Biochemist: A leucine sits on a loop of the target, a greasy side chain in a site rich in charged ones. The target is an aldehyde-activating protein from Pseudomonadota, and the design is an 85-residue minibinder.

Target sequence: MYTASCLCGAIALEIDAAIDAVQLCHCRECQKAQGGAFVAVAPVPRDALRLVRGADQLASYSASPGKRRVFCRDCGSPVYSERLDAPQTVRLRVGLIDGPLAAPVDGHAFTREQVCWFHIGDDAPRHEGPRPV

Starting binder: GLKLTFSDVAGDPVVVDISEDYNEIEVDVDEDAGMTAKVNIKEKEALVKVYKNGQLVMSIWINKEKDSIYALYITKNGEVTEKIK

This is the structural model for those sequences.
């Protein structure tokens, strides 16, 4: 069980699933959505994610028709994303998790698009495109 | 059963009729508008996918154990939106 909250605290989540690894996506859309070098996510079952508060503060944006990015309308914190082709899973932005998360990075997707000013310092697999499965 | 009505899935209506046990699902789409549907029913869940001219425009996920339904779809204006039951 984890709890998570956005920067302003208006959105709060409970996550009833194991988070054993963090996935990094270096694609250009993720850079723009996060305002940084990558997004850090954990895939979790939709049913494991419970919105405790802040339904009125949830907003979304779709840069492409297959993906919906959810964020706090008040503070801008990215919260999770979801794909049209896999509605049973959400990709939680792990930076919102309250307290420490011991899970290591287990892979880097879309390193072909990674920024030149950030260097990966771990030994996790690097995929030029999408991570396998 | 349960009847779900969506007035704007890529500009066209979709109606989904679901039996009480979630084991029979009928999807009514405008085939003349290029709409097709696929239904995959499993023991604990079901997934409905709707396509327009070969492009995925709607997914509906049914969790039979939680008695819940989650829909994600594209509107005529290209917005991706949700509907939860």
């Amino acid at each position: 069980m984890y709890t998570a909250s956005c920067l302003c605290g208006a959105i709060a989540l409970e996550i009833d699933a194991a988070i054993d690894a963090v996935q990094l996506c270096h694609c250009r859309e993720c850079q723009k959505a996060q305002g940084g070098a990558f997004v850090a996510v954990a895939p979790v079952p939709r049913d494991a994610l419970r919105l405790v508060r802040g339904a009125d503060q949830l907003a979304s944006y779709s840069a492409s028709p297959g993906k919906r990015r959810v964020f706090c309308r008040d503070c801008g914190s990215p919260v999770y994303s979801e794909r049209l082709d896999a509605p049973q899973t959400v990709r939680l932005r792990v930076g919102l998790i309250d307290g420490p998360l011991a899970a290591p990075v287990d892979g880097h997707a879309f390193t072909r698009e990674q920024v030149c000013w950030f260097h990966i310092g771990d030994d996790a697999p690097r995929h030029e495109g999408p991570r396998p499965v | 059963g349960l009847k779900l009505t969506f007035s704007d899935v890529a500009g066209d209506p979709v109606v989904v009729d679901i039996s009480e046990d979630y084991n029979e699902i009928e999807v009514d789409v405008d085939e003349d508008a290029g709409m097709t549907a696929k239904v995959n029913i499993k023991e604990k869940e079901a997934l409905v996918k709707v396509y327009k001219n070969g492009q995925l425009v709607m997914s509906i996920w049914i969790n039979k154990e939680k008695d819940s339904i989650y829909a994600l779809y594209i509107t005529k204006n290209g917005e991706v939106t949700e509907k939860i039951k």

Structural biologist: That is the target's Leu84, and the binder meets its surroundings with several strands. Every structure and binding effect here is a computed estimate that experiments would have to confirm. Each round is compared with the template, the best design so far.

Biochemist: We begin with N63Y and V80S. The binder's Asn63 hydrogen-bonds to target Asp47, while its Val80 rests against target Ser62, Pro65 and Arg68. How does predicted affinity change?

Structural biologist: It falls sharply, and the starting design remains the template. The variant has no reliable placement on the target, so its contacts are unknown. A lost hydrogen bond, lost packing or both could be responsible.

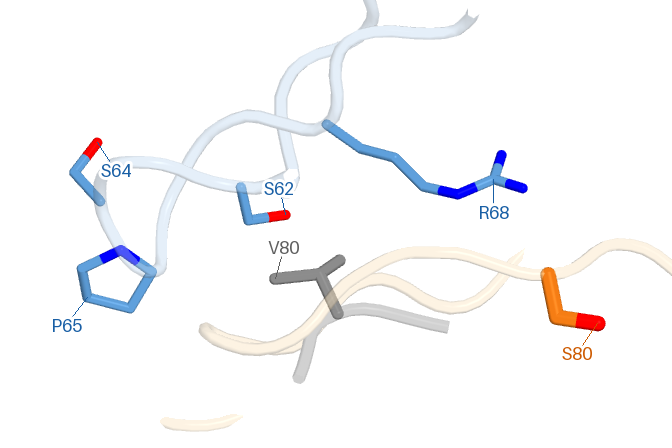
V80S overlaid on the template's pose, with the old side chain gray, the new one orange, and target Ser62, Ser64, Pro65 and Arg68 blue. Each close-up shows one of several predicted models, with close polar atoms joined by dashes; the discussion ignores those that don't recur across predictions.

Biochemist: L56V shortens a binder leucine lying against target Leu84 and Asp85, and N63K replaces the partner of target Asp47. Is this a stronger or a weaker candidate?

Structural biologist: Much weaker, the prediction suggests, with no convincing bound arrangement. Lysine might seem a natural match for aspartate, but opposite charges need suitable geometry too. The mutations' effects can't be separated.

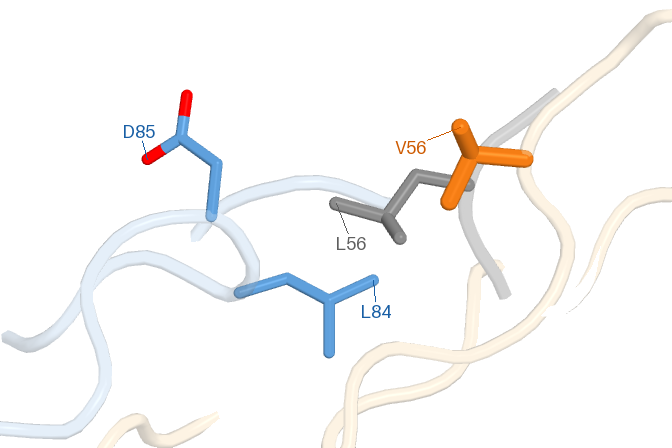
L56V overlaid on the template's pose, beside target Leu84 and Asp85.

Biochemist: T5N changes binder Thr5, on the first strand, which has no steady contact with the target. Is binding preserved?

Structural biologist: Yes, predicted binding is essentially preserved, and the template stays. Asparagine makes no lasting contact either, so this polar exchange probably lies too far from the interface to matter.

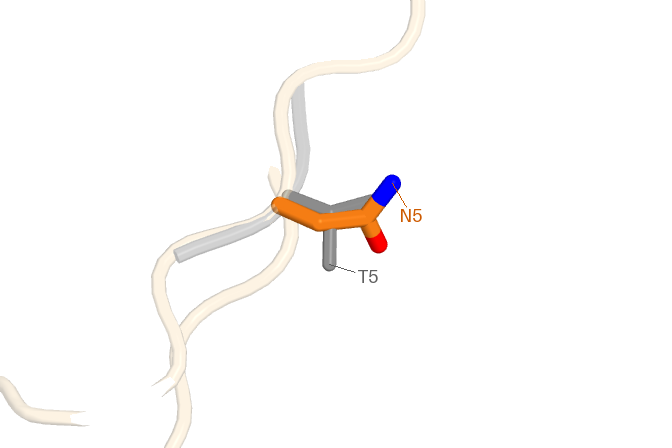
T5N, with no target residue near enough to draw.

Biochemist: N63P puts proline in the binder's sixth strand, where asparagine bonds to target Asp47. Would it bind any differently from the template?

Structural biologist: Yes, far more weakly in the prediction, which can't place it with confidence. Proline lacks the side-chain amide and also the backbone NH used in strand pairing, so it may disturb both contact and fold.

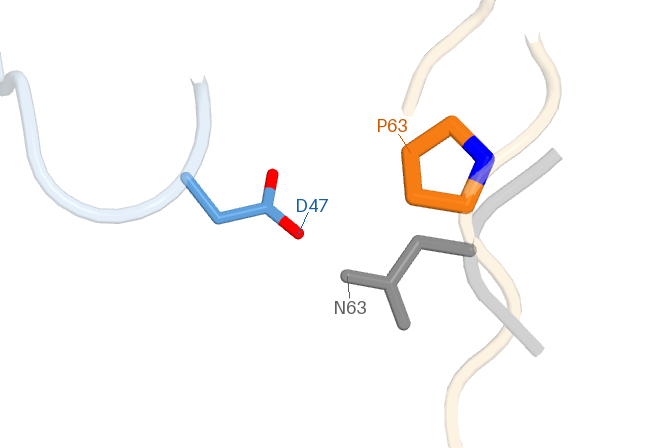
N63P overlaid on the template's pose, beside target Asp47.

Biochemist: N63M replaces that same asparagine, and Y70D replaces a binder tyrosine that leans on target Arg46 and Glu82, hydrogen-bonding to the latter. True or false: this variant would outperform the template.

Structural biologist: False, it is predicted to underperform badly, and no dependable complex emerges. The new aspartate might be repelled by the target's nearby acids, though losing the asparagine could be enough.

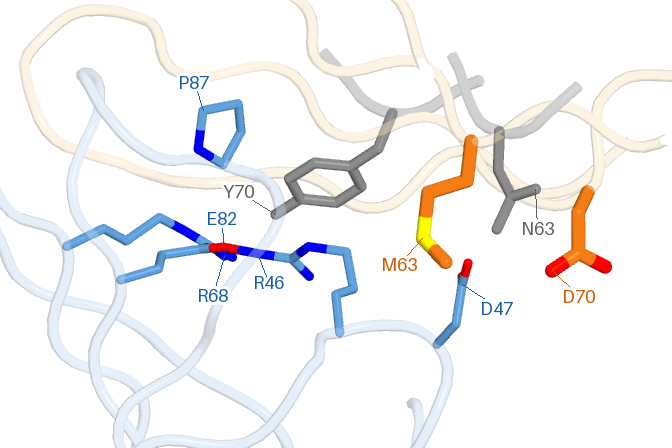
Y70D and N63M overlaid on the template's pose, with target Arg46, Asp47, Arg68, Glu82 and Pro87.

Biochemist: Binder Ile74, on the seventh strand, touches target Pro65 and Leu84. Evaluate the effect of I74L on affinity.

Structural biologist: Predicted affinity increases, and I74L enters the template. The leucine touches only target Pro65 in this model, but binder Leu72 gains contact with target Pro87, and binder Val80 with target Lys67. Moving the side chain's branch point may let its neighbours settle closer.

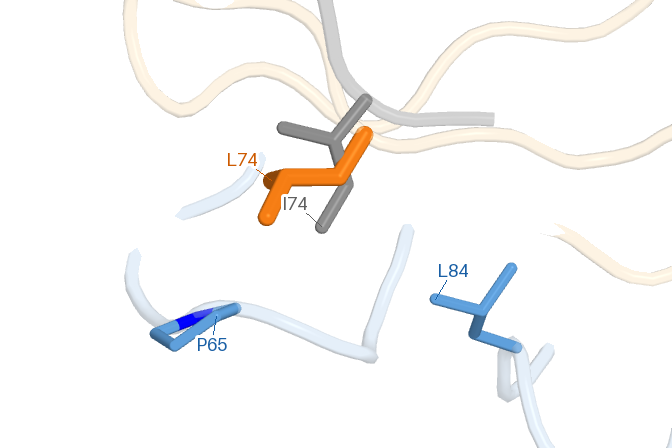
I74L beside target Pro65 and Leu84.

Biochemist: N53D adds a charge at binder Asn53, a loop residue without a regular target partner. What happens to predicted affinity?

Structural biologist: It holds steady, so the mutation isn't kept. Aspartate finds no partner either. Binder Val80 loses its contact with target Lys67, which suggests that contact contributes little.

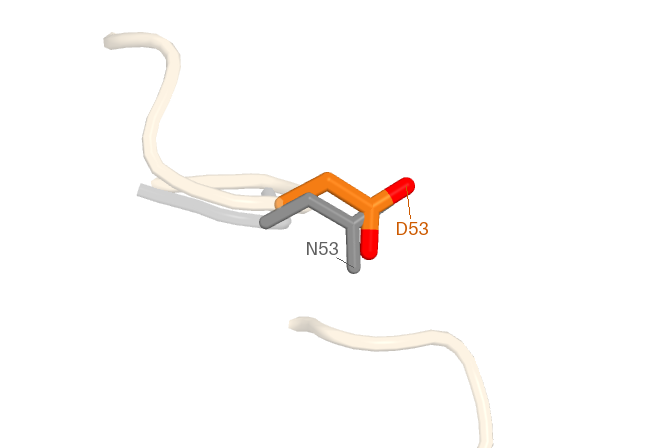
N53D, with no target residue close enough to appear.

Biochemist: Now N63M by itself, replacing the binder's amide that bonds to target Asp47. Stronger candidate or weaker?

Structural biologist: Far weaker, it seems from the prediction, and its position on the target is uncertain. Methionine generally suits strands but cannot donate that hydrogen bond, which points to a need for asparagine's polar group or compact size.

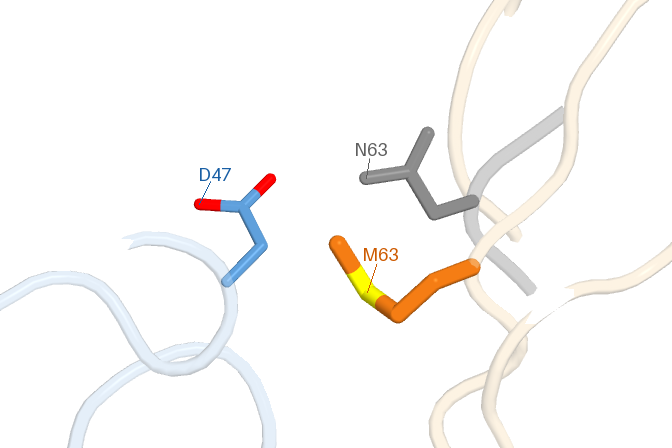
N63M overlaid on the template's pose, beside target Asp47.

Biochemist: Take S59I with W61Q. Binder Ser59 hydrogen-bonds to the backbone of target Leu84 and touches that residue and Pro87. Binder Trp61 spans target Arg46, Asp47, Pro87 and Gln88. Is binding preserved?

Structural biologist: No, predicted binding is greatly reduced, with no trustworthy pose. Isoleucine has no hydroxyl, and glutamine cannot supply tryptophan's broad ring surface. Either loss might explain it.

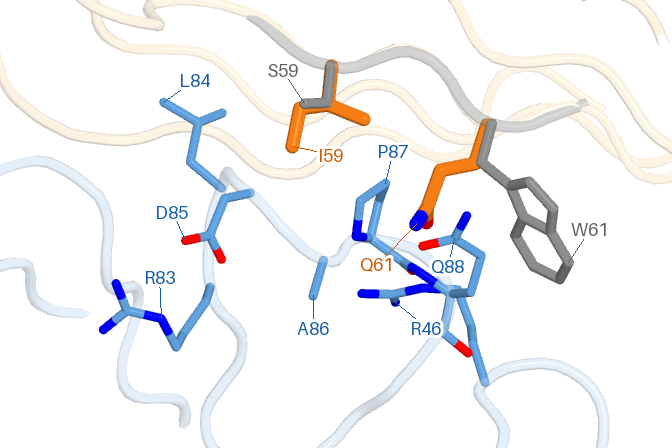
W61Q and S59I overlaid on the template's pose, with target residues including Arg46, Leu84, Pro87 and Gln88.

Biochemist: This round pairs E45Q with Q55F. Binder Glu45 only grazes target Gln88, and binder Gln55 just brushes target Pro65. Would the variant bind any differently?

Structural biologist: Yes, it is predicted to bind far more strongly, and both mutations join the template. Binder Gln45 still grazes target Gln88, and the phenylalanine has no steady target contact. Elsewhere, binder Lys49 gains a hydrogen bond to the backbone of target Asp85, and binder Ser68 and Tyr70 bond to target Asp47. That tyrosine gives up bonding to target Arg46 and leaves target Glu82.

Removing a negative charge may help near the target's acids, but the mutated residues' own contacts don't explain the gain, and neither can take sole credit.

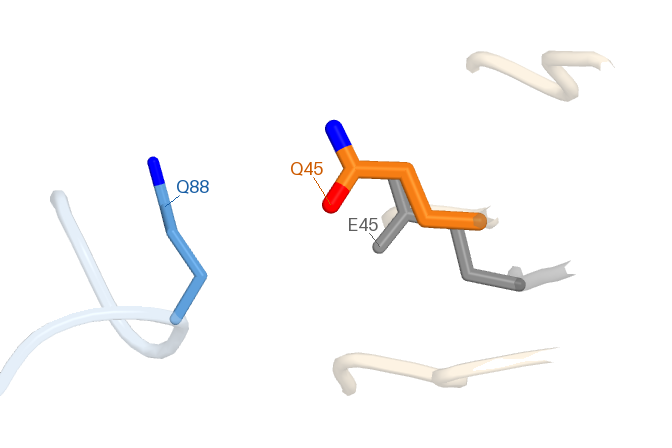
E45Q beside target Gln88.

Biochemist: S59V and N63R replace the binder's hydrogen-bond partners for the target's Leu84 backbone and Asp47, respectively. True or false: this would beat the template.

Structural biologist: False, it is expected to fall far short, and it has no clear binding mode. Valine lacks serine's hydroxyl and arginine is much longer than asparagine, so both polar contacts may be spoiled.

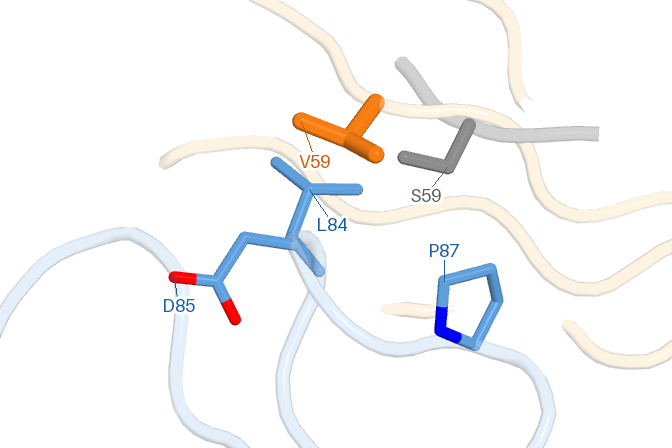
S59V overlaid on the template's pose, with target Leu84, Asp85 and Pro87.

Biochemist: Binder Leu72 now lies against target Leu84 and Pro87. Binder Thr81 hydrogen-bonds to target Arg68 and Glu82, also pressing on the latter. What do L72Y and T81Q together do to affinity?

Structural biologist: Computed affinity decreases, so the template stands. The tyrosine contacts target Gly66, Arg68, Glu82, Arg83 and Leu84, and bonds to the target backbone at Lys67 and Arg68. The glutamine bonds to target Arg46 and touches Glu82. Binder Lys66 gains a salt bridge to target Asp47, while binder Tyr70 loses its bond there.

With so much gained, the contacts don't readily explain the decline. Burying new polar groups may cost more than their bonds repay.

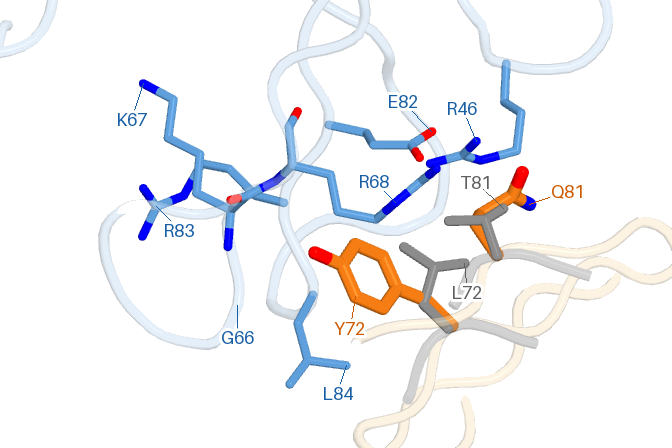
L72Y and T81Q among target residues including Arg46, Lys67, Arg68, Glu82 and Leu84.

Biochemist: S59R and S68L replace binder serines that bond to the target's Leu84 backbone and Asp47, respectively. Describe the change in predicted affinity.

Structural biologist: It falls steeply, leaving no credible complex to inspect. Arginine may be too large for a position so near the target's backbone, although the leucine could also contribute.

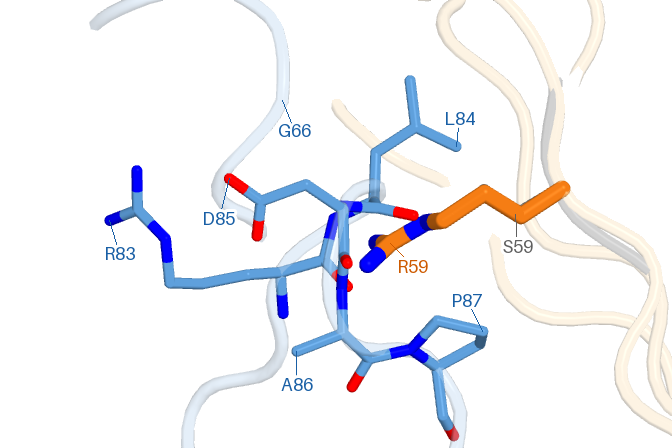
S59R overlaid on the template's pose, with target Gly66 and Arg83 through Pro87.

Biochemist: Binder Glu79, on the eighth strand, touches target Ser62 and Pro65 and hydrogen-bonds to that serine and the backbone of target Gly66. Would E79V make a stronger or a weaker candidate?

Structural biologist: Weaker, by prediction. Valine has a backbone hydrogen bond to target Ser62 and touches Gly66 and Arg68, while binder Ser59 loses its packing against target Leu84. The short, branched side chain probably gives up glutamate's interactions without reaching enough surface to compensate.

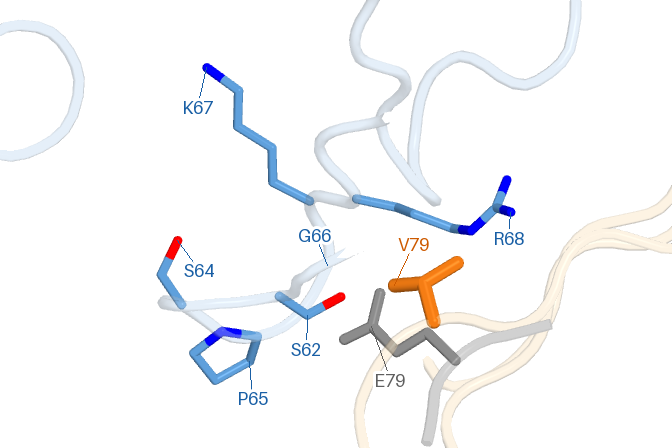
E79V beside target Ser62 and Ser64 through Arg68.

Biochemist: Binder Tyr70 currently rests on target Arg46 and bonds to target Asp47. Does binding survive Y70Q intact?

Structural biologist: No, modelled binding is reduced. Glutamine still touches the arginine but misses the aspartate, and binder Lys49 loses its bond to target Asp85. Binder Leu72 and Glu79 pick up contacts with target Arg46 and Arg68, respectively, apparently too little to compensate. Tyrosine's rigid ring likely holds its hydroxyl where a flexible amide doesn't stay.

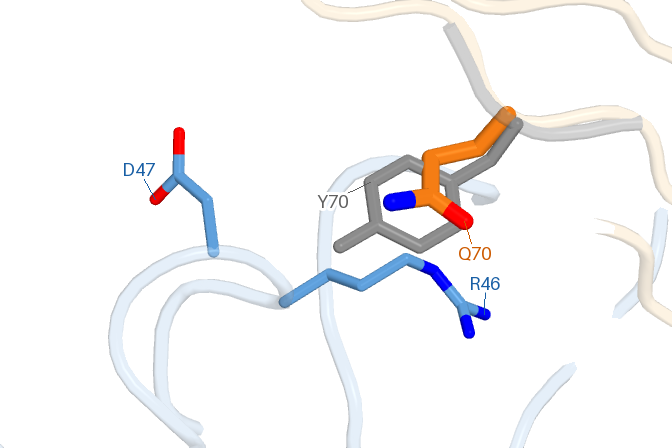
Y70Q beside target Arg46 and Asp47.

Biochemist: Q45I changes the binder glutamine that skims target Gln88, and L56R changes the leucine against target Leu84 and Asp85. Would binding differ from the template's?

Structural biologist: Yes, it is expected to be much weaker, with no settled placement. Arginine could in principle pair with the aspartate, but may cover the target's leucine poorly. An effect of Q45I can't be excluded.

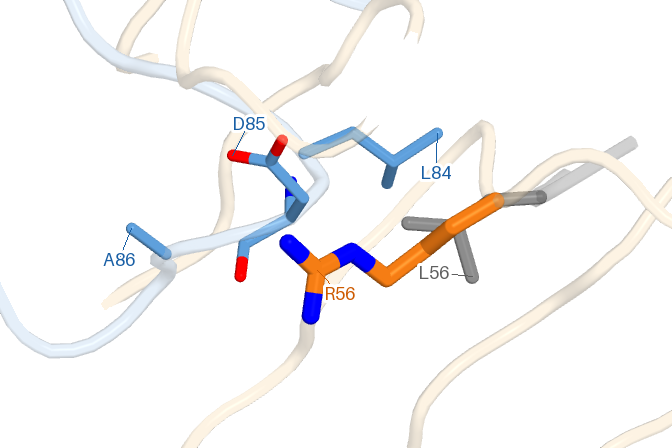
L56R overlaid on the template's pose, with target Leu84, Asp85 and Ala86.

Biochemist: Consider K49Q with E79M. Binder Lys49 touches target Asp85 and bonds to its backbone, and binder Glu79 engages target Ser62, Pro65 and Gly66. True or false: the variant would outperform the template.

Structural biologist: True, it is predicted to bind better, and both mutations are carried forward. The glutamine has no persistent target contact. Methionine has a backbone hydrogen bond to target Ser62 and stretches across Gly66, Lys67, Arg68, Glu82, Arg83 and Leu84. Binder Ser59 loses packing against target Leu84, and binder Thr81 its bond to target Arg68.

A long, flexible, nonpolar chain can lie along the carbon stems of charged residues, and here it reaches surface that valine doesn't. That plausibly explains the gain, though K49Q may share in it.

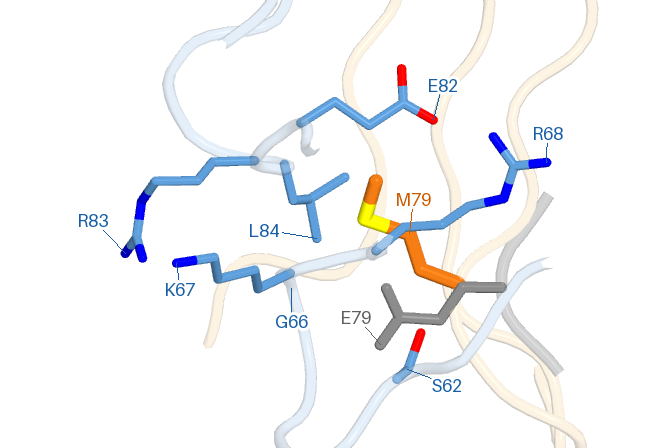
E79M with target Ser62, Gly66 through Arg68, and Glu82 through Leu84.

Biochemist: N63Y replaces the binder asparagine bonded to target Asp47, and T81D the threonine that touches and bonds to target Glu82. Assess their effect on affinity.

Structural biologist: Predicted affinity decreases greatly, and the bound geometry is unresolved. Aspartate beside the target's glutamate should be repulsive, but every other variant lacking binder Asn63 also fares very poorly, so T81D's share is unknown.

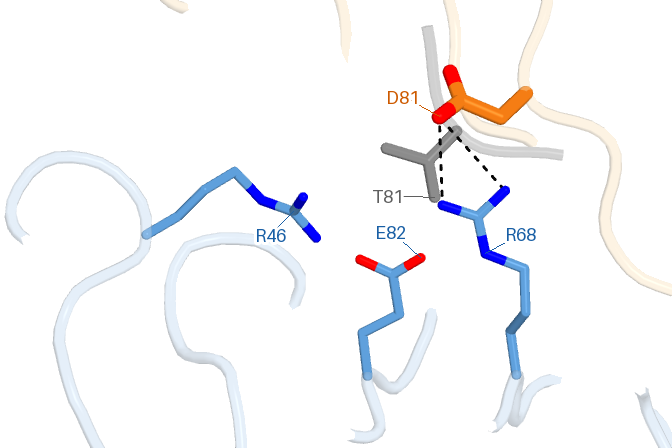
T81D with target Arg46, Arg68 and Glu82.

Biochemist: S68K puts lysine where binder Ser68 hydrogen-bonds to target Asp47. How does predicted affinity respond?

Structural biologist: It holds steady, and the template keeps serine. Lysine makes only glancing contact with the aspartate, and binder Trp61 stops touching it. The serine's bond may be dispensable, or charge attraction may offset its loss.

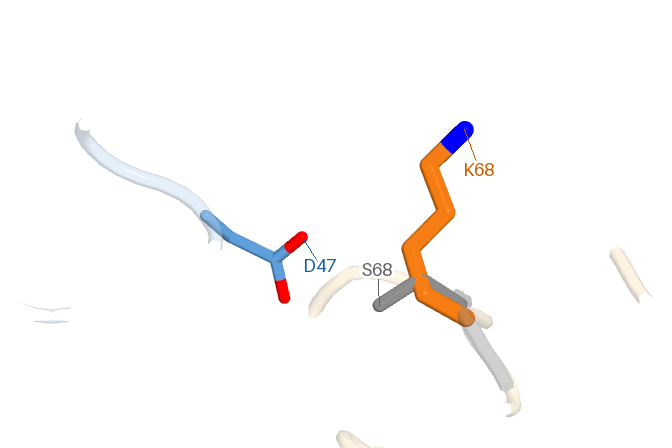
S68K beside target Asp47.

Biochemist: Which design comes out best overall?

Structural biologist: The one carrying E45Q, K49Q, Q55F, I74L and E79M. It is predicted to bind far better than the starting design, with a confidently modelled interface.

Final binder: GLKLTFSDVAGDPVVVDISEDYNEIEVDVDEDAGMTAKVNIKEKQALVQVYKNGFLVMSIWINKEKDSIYALYLTKNGMVTEKIK

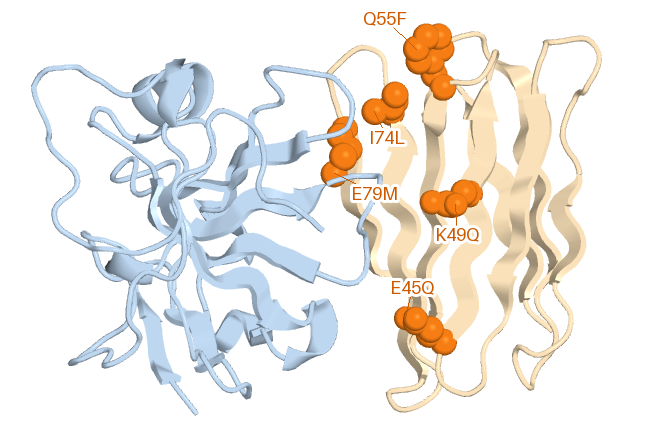
The whole final complex, with the target pale blue, the binder pale orange, and side chains that differ from the start as orange spheres.

Biochemist: So what does this target want from a binder?

Structural biologist: The predictions favor nonpolar cover for the target's Leu84, Pro87 and Pro65, supplied by binder Leu47, Leu56, Leu72 and Leu74, with leucine preferred over isoleucine at 74. Beside these, the binder's small Ser59 bonds to the target's backbone, and its broad Trp61 bridges the target's helix and loop. Variants altering binder positions 56, 59 or 61 all fare badly, though always with another mutation present.

At target Asp47, they favor well-placed, neutral hydrogen-bond donors: binder Asn63 above all, then Tyr70, while position 68 also tolerates lysine. On the binder's eighth strand, they favor long, flexible Met79, with Thr81 bonding to target Glu82. Glutamine at binder position 45 and phenylalanine at 55 help as a pair, for unclear reasons.

They argue against replacing binder Asn63, trading the ring at 70 for glutamine, or putting valine at 79. More tentatively, they discourage bulk at binder positions 59 and 72, charge at 56, and acids at 70 or 81, near the target's own Asp47 and Glu82.